# Side-chain changes in a nanobody against a phosphopantetheine-binding protein

The target was a phosphopantetheine-binding protein from Eubacteriales.

Target sequence: MALTIEALRALLAEACGEAEAGMPGTDLLERELLDSLALILLLEGLEDRGIELSPARLPRETFRTAESILEAVERAARESGDGISRTF

Starting nanobody, numbered sequentially along the chain: EVQLVESGGGLVQPGGSLTLSCAASGSISSGGAMAWYRQAPGKKRELVAGITSVGRINYADSVKGRFTISRDNAKNSVYLQMNSLRAEDTAVYYCAVFSIDSYREDHWGQGTLVTVSS

Predicted starting complex, target first:
């Protein structure tokens, strides 16, 4: 299942409790919009869409913008759904 | 190390009320969230309510208007006031603590059973 940037932005606005978090270009970390609760809600929303993201294995900078989050989601989807990773 | 102890569960009739409490001991990251989850037999564990140290709150849609989460930062404690209870609220309720650095539920309590039945 592919996640669009528009769907991710909507999820971010809901998770962060602020419409600003869903706006293009928003720096979620600098604006302090992605607190611990927002992250929990984001991960639950992704799981509802069949996407499992492991933030403990990702740099904190991954969560700076919707675009960087989407890149991580797409990478995780490649590893779990489209092919077999051999070794890292 | 964080240890979490839930209390307040029990048997209650539909429409009744219960208050759950959770006390965290040990070190908790400043700014972390505390939350209540529940799991009914044969179902996935689901988030019921969460609260940050600054008081930002979220509720699952299924409990909005009936449940109230609150937090006492000085006691590292979180509470869940459950009103207008329904049979579908029957579950084991778990307290959890999260920090932004771990991005996951780091610590879970043992759970406290809430049964809503006539």
């Amino acid at each position: 299942m592919a996640l669009t940037i528009e769907a991710l932005r909507a999820l971010l606005a809901e998770a962060c409790g602020e419409a600003e978090a869903g706006m293009p270009g928003t720096d979620l970390l600098e604006r302090e919009l992605l607190d611990s609760l927002a992250l929990i809600l984001l991960l639950e929303g992704l799981e509802d869409r069949g996407i499992e993201l492991s933030p403990a294995r990702l740099p904190r900078e991954t969560f700076r913008t919707a675009e960087s989050i989407l890149e991580a989601v797409e990478r995780a989807a490649r590893e779990s759904g489209d092919g077999i990773s051999r070794t890292f | 190390e964080v240890q979490l102890v839930e209390s307040g569960g029990g048997l209650v009739q539909p429409g009744g009320s219960l208050t759950l409490s959770c006390a965290a001991s040990g070190s908790i990251s400043s700014g972390g969230a505390m939350a209540w989850y529940r799991q009914a037999p044969g179902k996935k564990r689901e988030l019921v309510a969460g609260i940050t140290s600054v008081g930002r709150i979220n509720y699952a849609d299924s409990v909005k208007g009936r449940f109230t989460i609150s937090r006492d930062n000085a006691k590292n404690s979180v509470y869940l006031q459950m009103n207008s209870l329904r049979a579908e609220d029957t579950a084991v309720y778990y307290c959890a603590v999260f920090s932004i650095d771990s991005y996951r539920e780091d610590h879970w309590g043992q759970g406290t059973l809430v049964t809503v039945s006539s």

All structures and binding effects here were computed rather than measured, and may be mistaken.

## 1. Gly50→Met

By the model's reckoning, the Gly50→Met variant was a far weaker binder than the parent sequence. Gly50, in CDR2, had only grazed target Leu37, and with methionine there the nanobody could not be placed reliably. Glycine has no side chain, so its light contact may have marked a spot with little room for one.

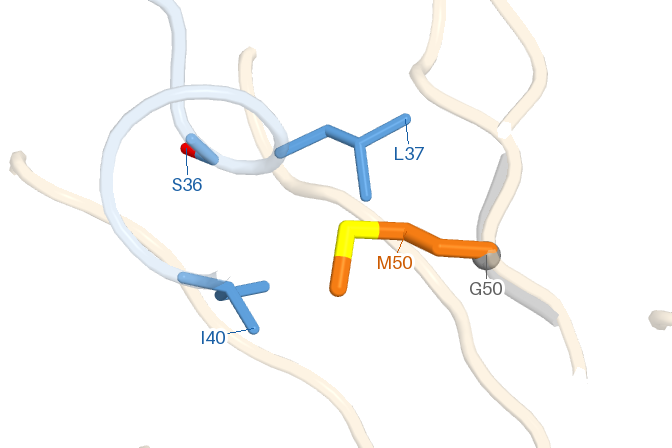
Gly50→Met laid onto the parent's pose, with the old residue gray, the new one orange, and target Ser36, Leu37 and Ile40 blue. Only one of the repeated predictions is pictured each time, with dashes for its possible hydrogen bonds; a bond that most other predictions lack is treated as absent in the text.

## 2. Gly32→Ala and Phe98→Trp

The binder was changed by Gly32→Ala and Phe98→Trp, and predicted binding improved. In CDR1, residue 32 brushed target Ser36 both before and after. In CDR3, Phe98 had rested against target Ile40, and the larger tryptophan reached Leu43 as well. Binder Leu47 also gained contact with target Ile40, and binder Ile100 with target Ser36.

Fuller coverage of a hydrophobic patch was a plausible cause, although this variant did not separate the two changes. Both were carried forward as the new parent sequence.

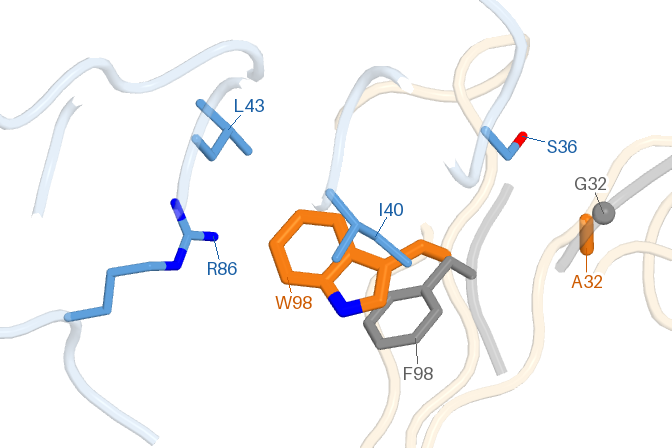
Phe98→Trp and Gly32→Ala, with target Ser36, Ile40, Leu43 and Arg86.

## 3. Ile100→Val and Tyr103→Lys

The computed affinity of the variant with Ile100→Val and Tyr103→Lys came out far behind the parent's. Ile100 had nestled among target Leu34, Asp35, Ser36 and Leu39, its backbone hydrogen-bonded to Ser36. Tyr103, though well engaged in the starting design, only skimmed target Ala56 in this parent.

No dependable complex emerged. Valine may have left a gap by removing a carbon, or lysine's charge may have been unwelcome near target Arg60.

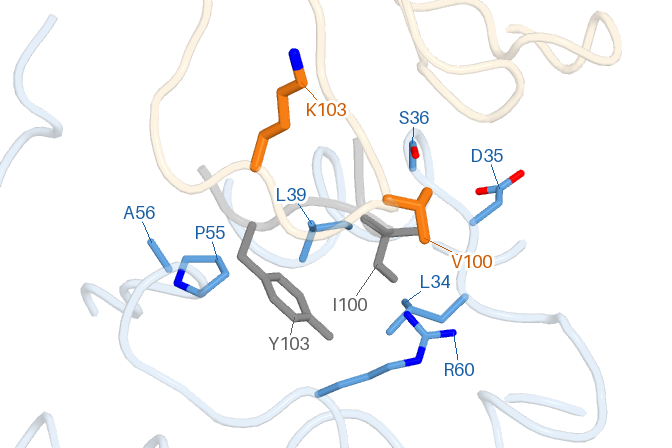
Ile100→Val and Tyr103→Lys laid onto the parent's pose, with target Leu34, Asp35, Ser36, Leu39, Ala56 and Arg60.

## 4. Thr52→Val and Arg56→Tyr

Introduced together, Thr52→Val and Arg56→Tyr were a large setback for predicted binding. Both original CDR2 residues had leaned on target Leu37. Arg56 had also formed a salt bridge with target Asp35 and a hydrogen bond to the backbone of target Ala15.

The variant's placement was uncertain. Tyrosine cannot supply arginine's positive charge, which made the salt bridge a likely loss, but removing threonine's hydroxyl could also have mattered.

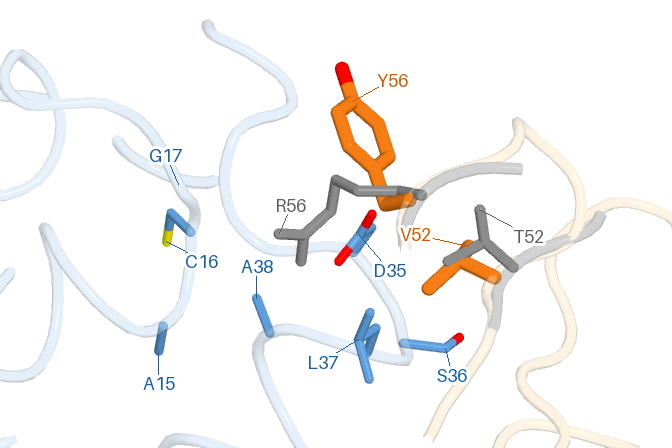
Arg56→Tyr and Thr52→Val laid onto the parent's pose, with target Ala15, Cys16, Asp35 and Leu37.

## 5. Ala33→Met and Arg104→Tyr

With Ala33→Met and Arg104→Tyr, binding was expected to fall sharply relative to the parent sequence. Ala33 had sat against target Ser36 and Leu37, whereas Arg104 made only glancing contact with target Ala56. The model found no convincing arrangement for the variant. Methionine may have overfilled a space suited to a methyl group, though tyrosine's share of the damage was unknown.

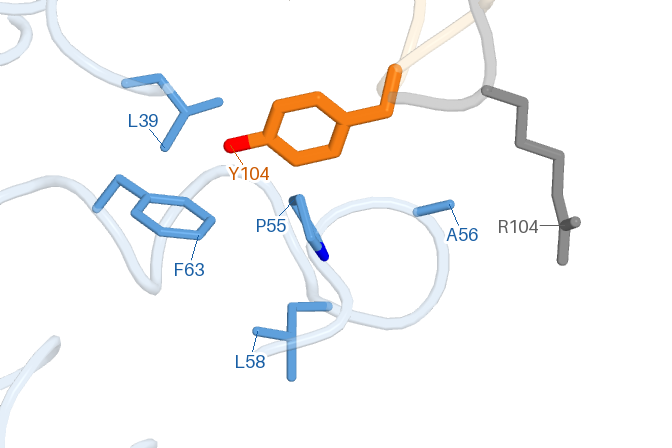
Arg104→Tyr, with target Leu39, Pro55, Ala56, Leu58 and Phe63.

## 6. Ile100→His and Tyr103→Met

The model judged the variant with Ile100→His and Tyr103→Met a much weaker binder than the parent sequence. It gave no trustworthy pose, leaving only the old contacts as a guide. Histidine's flat, polar ring may have fitted poorly where isoleucine had met target Leu34 and Leu39. Tyr103 had less contact to lose, but its replacement could not be cleared of blame.

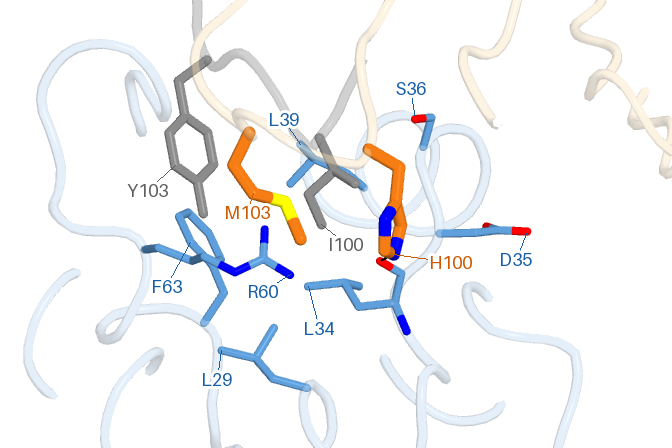
Ile100→His and Tyr103→Met, with target Leu34, Asp35, Ser36, Leu39, Arg60 and Phe63.

## 7. Tyr103→Thr

The next change was Tyr103→Thr, and stronger predicted binding followed. Threonine, like tyrosine, scarcely met target Ala56, so the contacts at this position did not explain the gain. The smaller residue may have let CDR3 settle differently, since neighbouring binder Arg104 now lay against target Pro55, Arg60 and Phe63. This variant became the parent sequence.

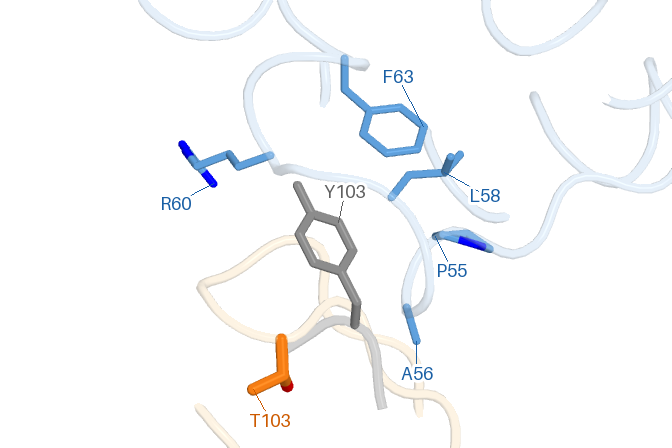
Tyr103→Thr, with target Pro55, Ala56, Leu58, Arg60 and Phe63.

## 8. Ala33→Ser and Gly50→Ser

Set against the parent sequence, the variant with Ala33→Ser and Gly50→Ser came out far behind in modelled affinity. Ala33 had fitted against target Ser36 and Leu37, with Gly50 just reaching Leu37, and the variant could not be positioned with confidence. Even a small hydroxyl is costly to bury without a hydrogen-bond partner, which may have been the trouble for either serine beside that leucine.

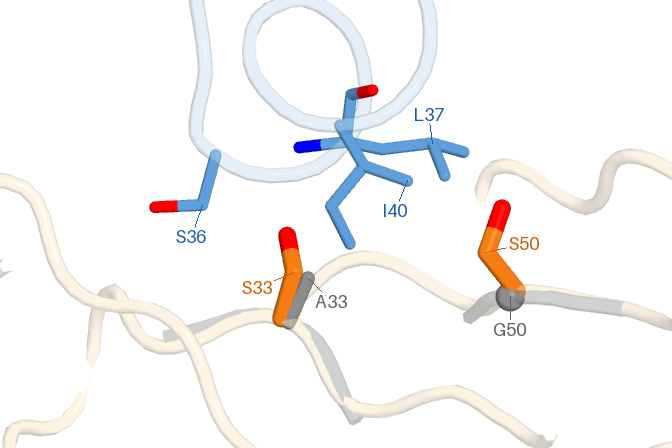
Ala33→Ser and Gly50→Ser laid onto the parent's pose, with target Ser36, Leu37 and Ile40.

## 9. Trp98→Phe

In this binder, the reversal Trp98→Phe was a major setback for computed binding. Phenylalanine kept the contact with target Ile40 but fell short of Leu43. Binder Arg104 also lost its packing against target Pro55 and Phe63 and its hydrogen bond to the Pro55 backbone. The larger ring appeared to matter here, perhaps by covering Leu43 and steadying the rest of CDR3, and it was retained.

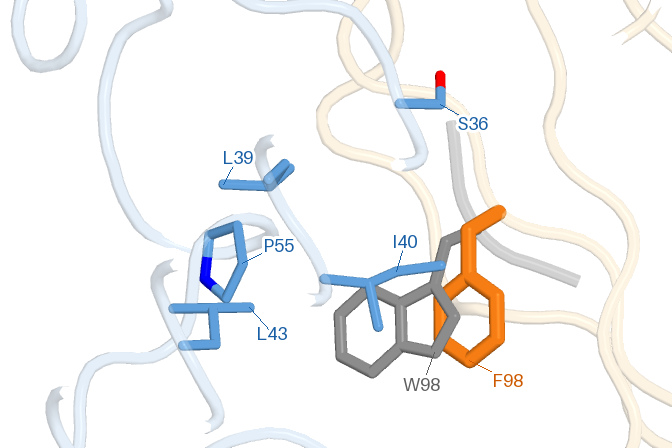
Trp98→Phe, with target Ser36, Leu39, Ile40, Leu43 and Pro55.

## 10. Arg104→Tyr

Once Arg104→Tyr was made alone, binding was expected to decrease relative to the parent sequence. Arginine had donated hydrogen bonds to the backbone of target Pro55 and Leu58 while lying along Pro55, Arg60 and Phe63. Tyrosine touched target Leu39 and Pro55 and made neither bond. Its rigid ring may have suited this surface less well than a flexible chain.

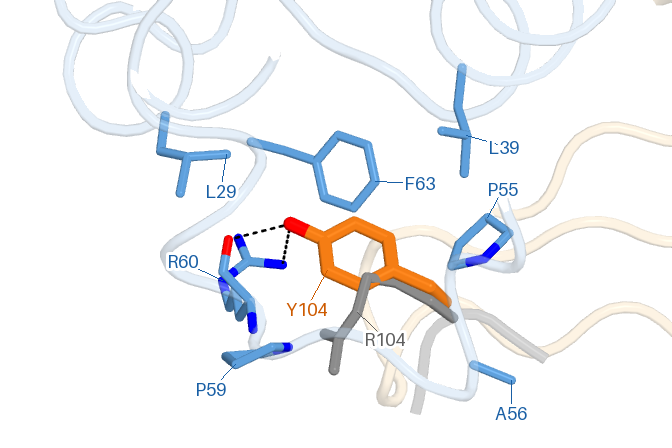
Arg104→Tyr, with target Leu39, Pro55, Ala56, Arg60 and Phe63.

## 11. Arg104→Ala

By the model's estimate, the Arg104→Ala variant was about as good a binder as the parent sequence. Alanine kept only the contact with target Pro55, but the loop's other contacts shifted. Binder Ile100 gave up target Leu34, Asp35 and its hydrogen bond to Ser36, and met Phe63. New backbone hydrogen bonds joined binder Trp98 to target Ser36 and binder Ser102 to target Arg60.

These gains may have offset the losses, an adjustment that bulky tyrosine perhaps prevented. The parent sequence kept Arg104.

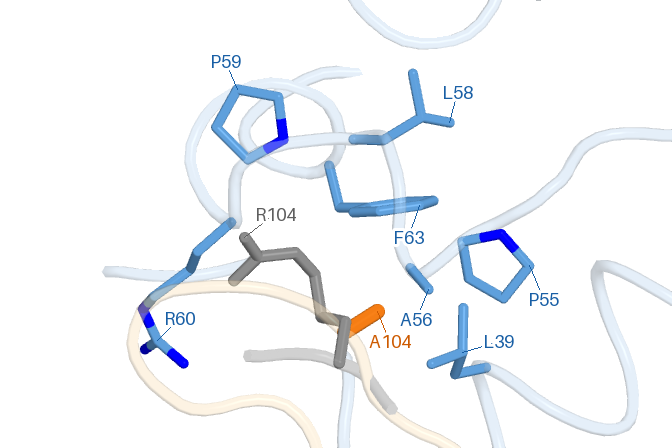
Arg104→Ala, with target Leu39, Pro55, Leu58, Arg60 and Phe63.

## 12. Thr103→Asp

The binder was changed by Thr103→Asp, with essentially no net effect on predicted binding. Either side chain made only slight contact with target Ala56, consistent with a position at the rim of the interface. Binder Asp101 gained a salt bridge to target Arg60, but exposed charge pairs often add little because water competes for both partners. Thr103 stayed.

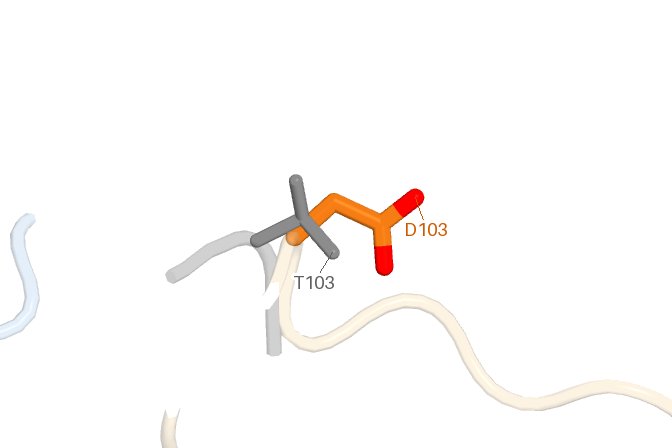
Thr103→Asp, with no target residue near enough to be drawn.

## 13. Gly50→Val

The predicted affinity of the Gly50→Val variant fell far behind the parent's. Glycine's faint contact with target Leu37 gave way to a complex too uncertain to interpret. Valine is hydrophobic and might have seemed a natural partner for leucine, yet it fared as methionine had. Lack of space, or a backbone shape that favored glycine, could account for both results.

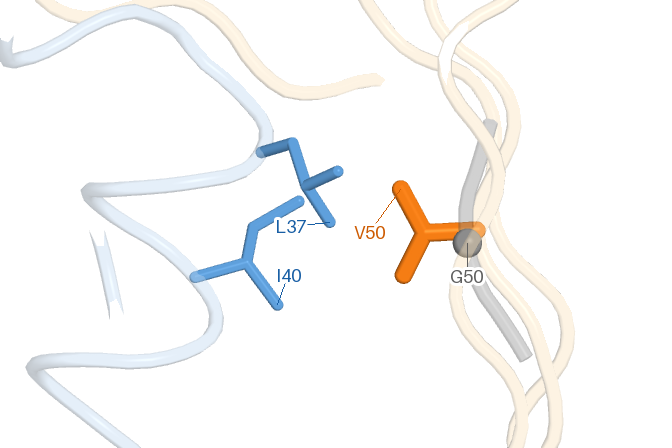
Gly50→Val, with target Leu37 and Ile40.

## 14. Ile100→Tyr

Introduced alone, Ile100→Tyr was a severe setback for modelled binding. Isoleucine had fitted against target Leu34, Asp35, Ser36 and Leu39, where a loop runs into a helix, while tyrosine yielded no credible binding geometry. The long aromatic side chain was probably the wrong shape for that niche. Unlike the earlier pairs, this variant tied the loss to position 100 itself.

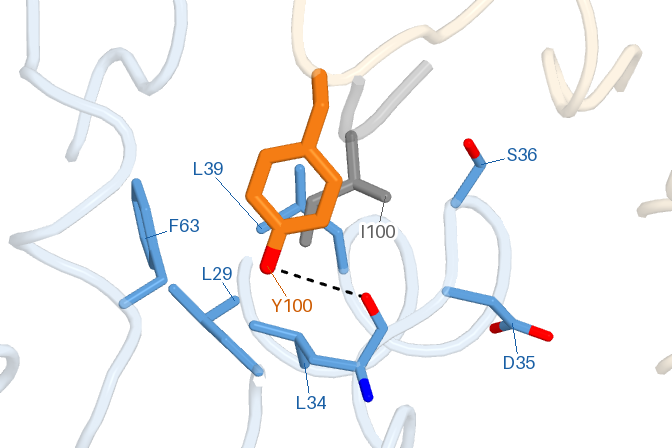
Ile100→Tyr, with target Leu29, Leu34, Asp35, Ser36, Leu39 and Phe63.

## 15. Thr103→Arg and Glu105→Tyr

With Thr103→Arg and Glu105→Tyr, binding was expected to drop steeply relative to the parent sequence. Both original residues had merely brushed target Ala56, and the variant had no reliable pose, so contacts did not explain the result. Both changes made CDR3 more positive, which may have disturbed the loop or its approach to target Arg60.

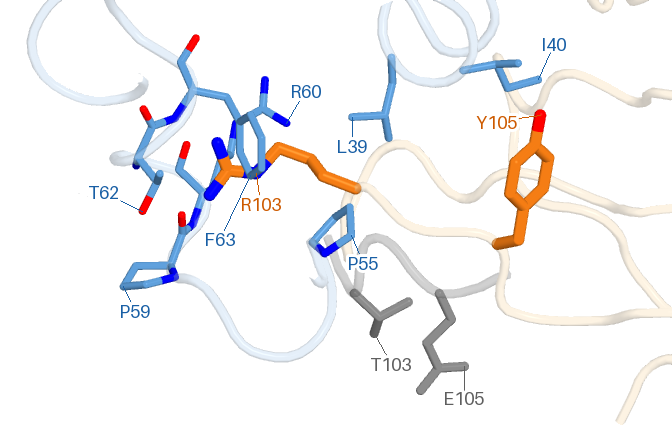
Thr103→Arg and Glu105→Tyr laid onto the parent's pose, with target Leu39, Ile40, Pro55, Arg60 and Phe63.

## 16. Trp98→Phe and Asp106→Phe

By the model's reckoning, the variant with Trp98→Phe and Asp106→Phe was a far stronger binder than the parent sequence. Asp106 had made no lasting contact, whereas Phe106 covered target Ile40 and Leu43, previously the partners of Trp98. Phe98 now met target Ser36, Leu39, Ile40 and Pro55. Salt bridges formed from binder Lys44 to target Glu47 and from binder Asp101 to target Arg60, and a hydrogen bond linked the backbones of binder Arg104 and target Ala56.

Because Trp98→Phe alone had been very damaging in the same parent, Asp106→Phe accounted for the turnaround, plausibly by taking over Leu43. Both changes were kept.

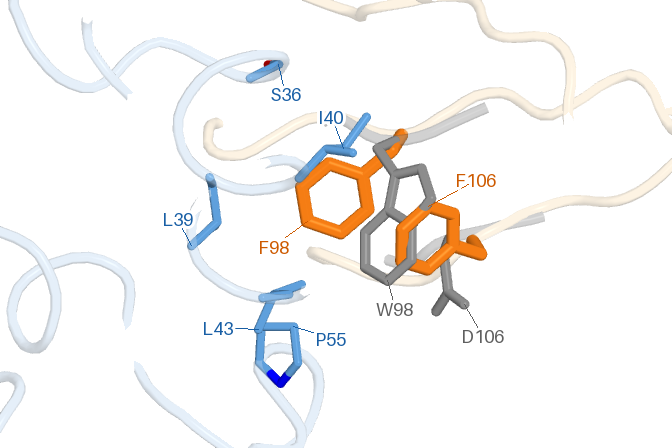
Trp98→Phe and Asp106→Phe, with target Ser36, Leu39, Ile40, Leu43 and Pro55.

## What the predictions favored

Variant 16 was the best overall, with a confidently modelled interface and far better predicted binding than the start. It differed from the start by Gly32→Ala, Tyr103→Thr and Asp106→Phe.

Final sequence: EVQLVESGGGLVQPGGSLTLSCAASGSISSGAAMAWYRQAPGKKRELVAGITSVGRINYADSVKGRFTISRDNAKNSVYLQMNSLRAEDTAVYYCAVFSIDSTREFHWGQGTLVTVSS

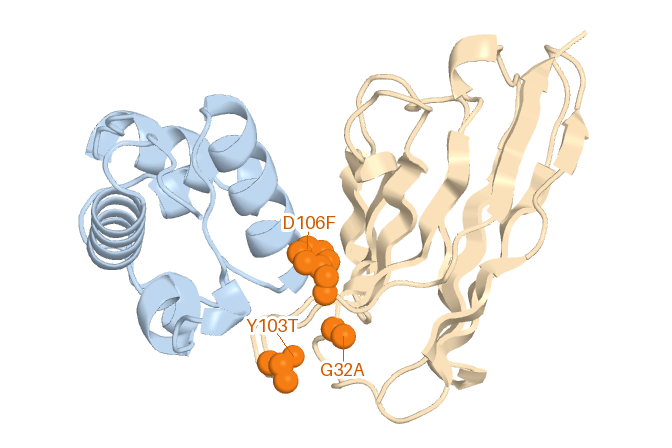
The whole final complex, with the target pale blue, the binder pale orange, and side chains that differ from the start as orange spheres.

The predictions favored aromatic cover over target Ile40 and Leu43, best supplied by binder Phe98 and Phe106 together, and the branched hydrophobe Ile100 against target Leu34 and Leu39. Around target Leu37, they favored small binder residues, Ala33 and Gly50, alongside Thr52, Asn58 and Arg56, whose charge paired with target Asp35. Binder position 103 did well with short, polar threonine or aspartate, and position 104 accepted arginine or alanine.

The binder changes to avoid were added bulk at 50, tyrosine at 100 or 104, and a smaller ring at 98 with nothing else to cover target Leu43. Replacing Ala33, Thr52, Arg56 or Glu105, or putting a positive charge at 103, also looked unfavorable, although that evidence came only from paired changes.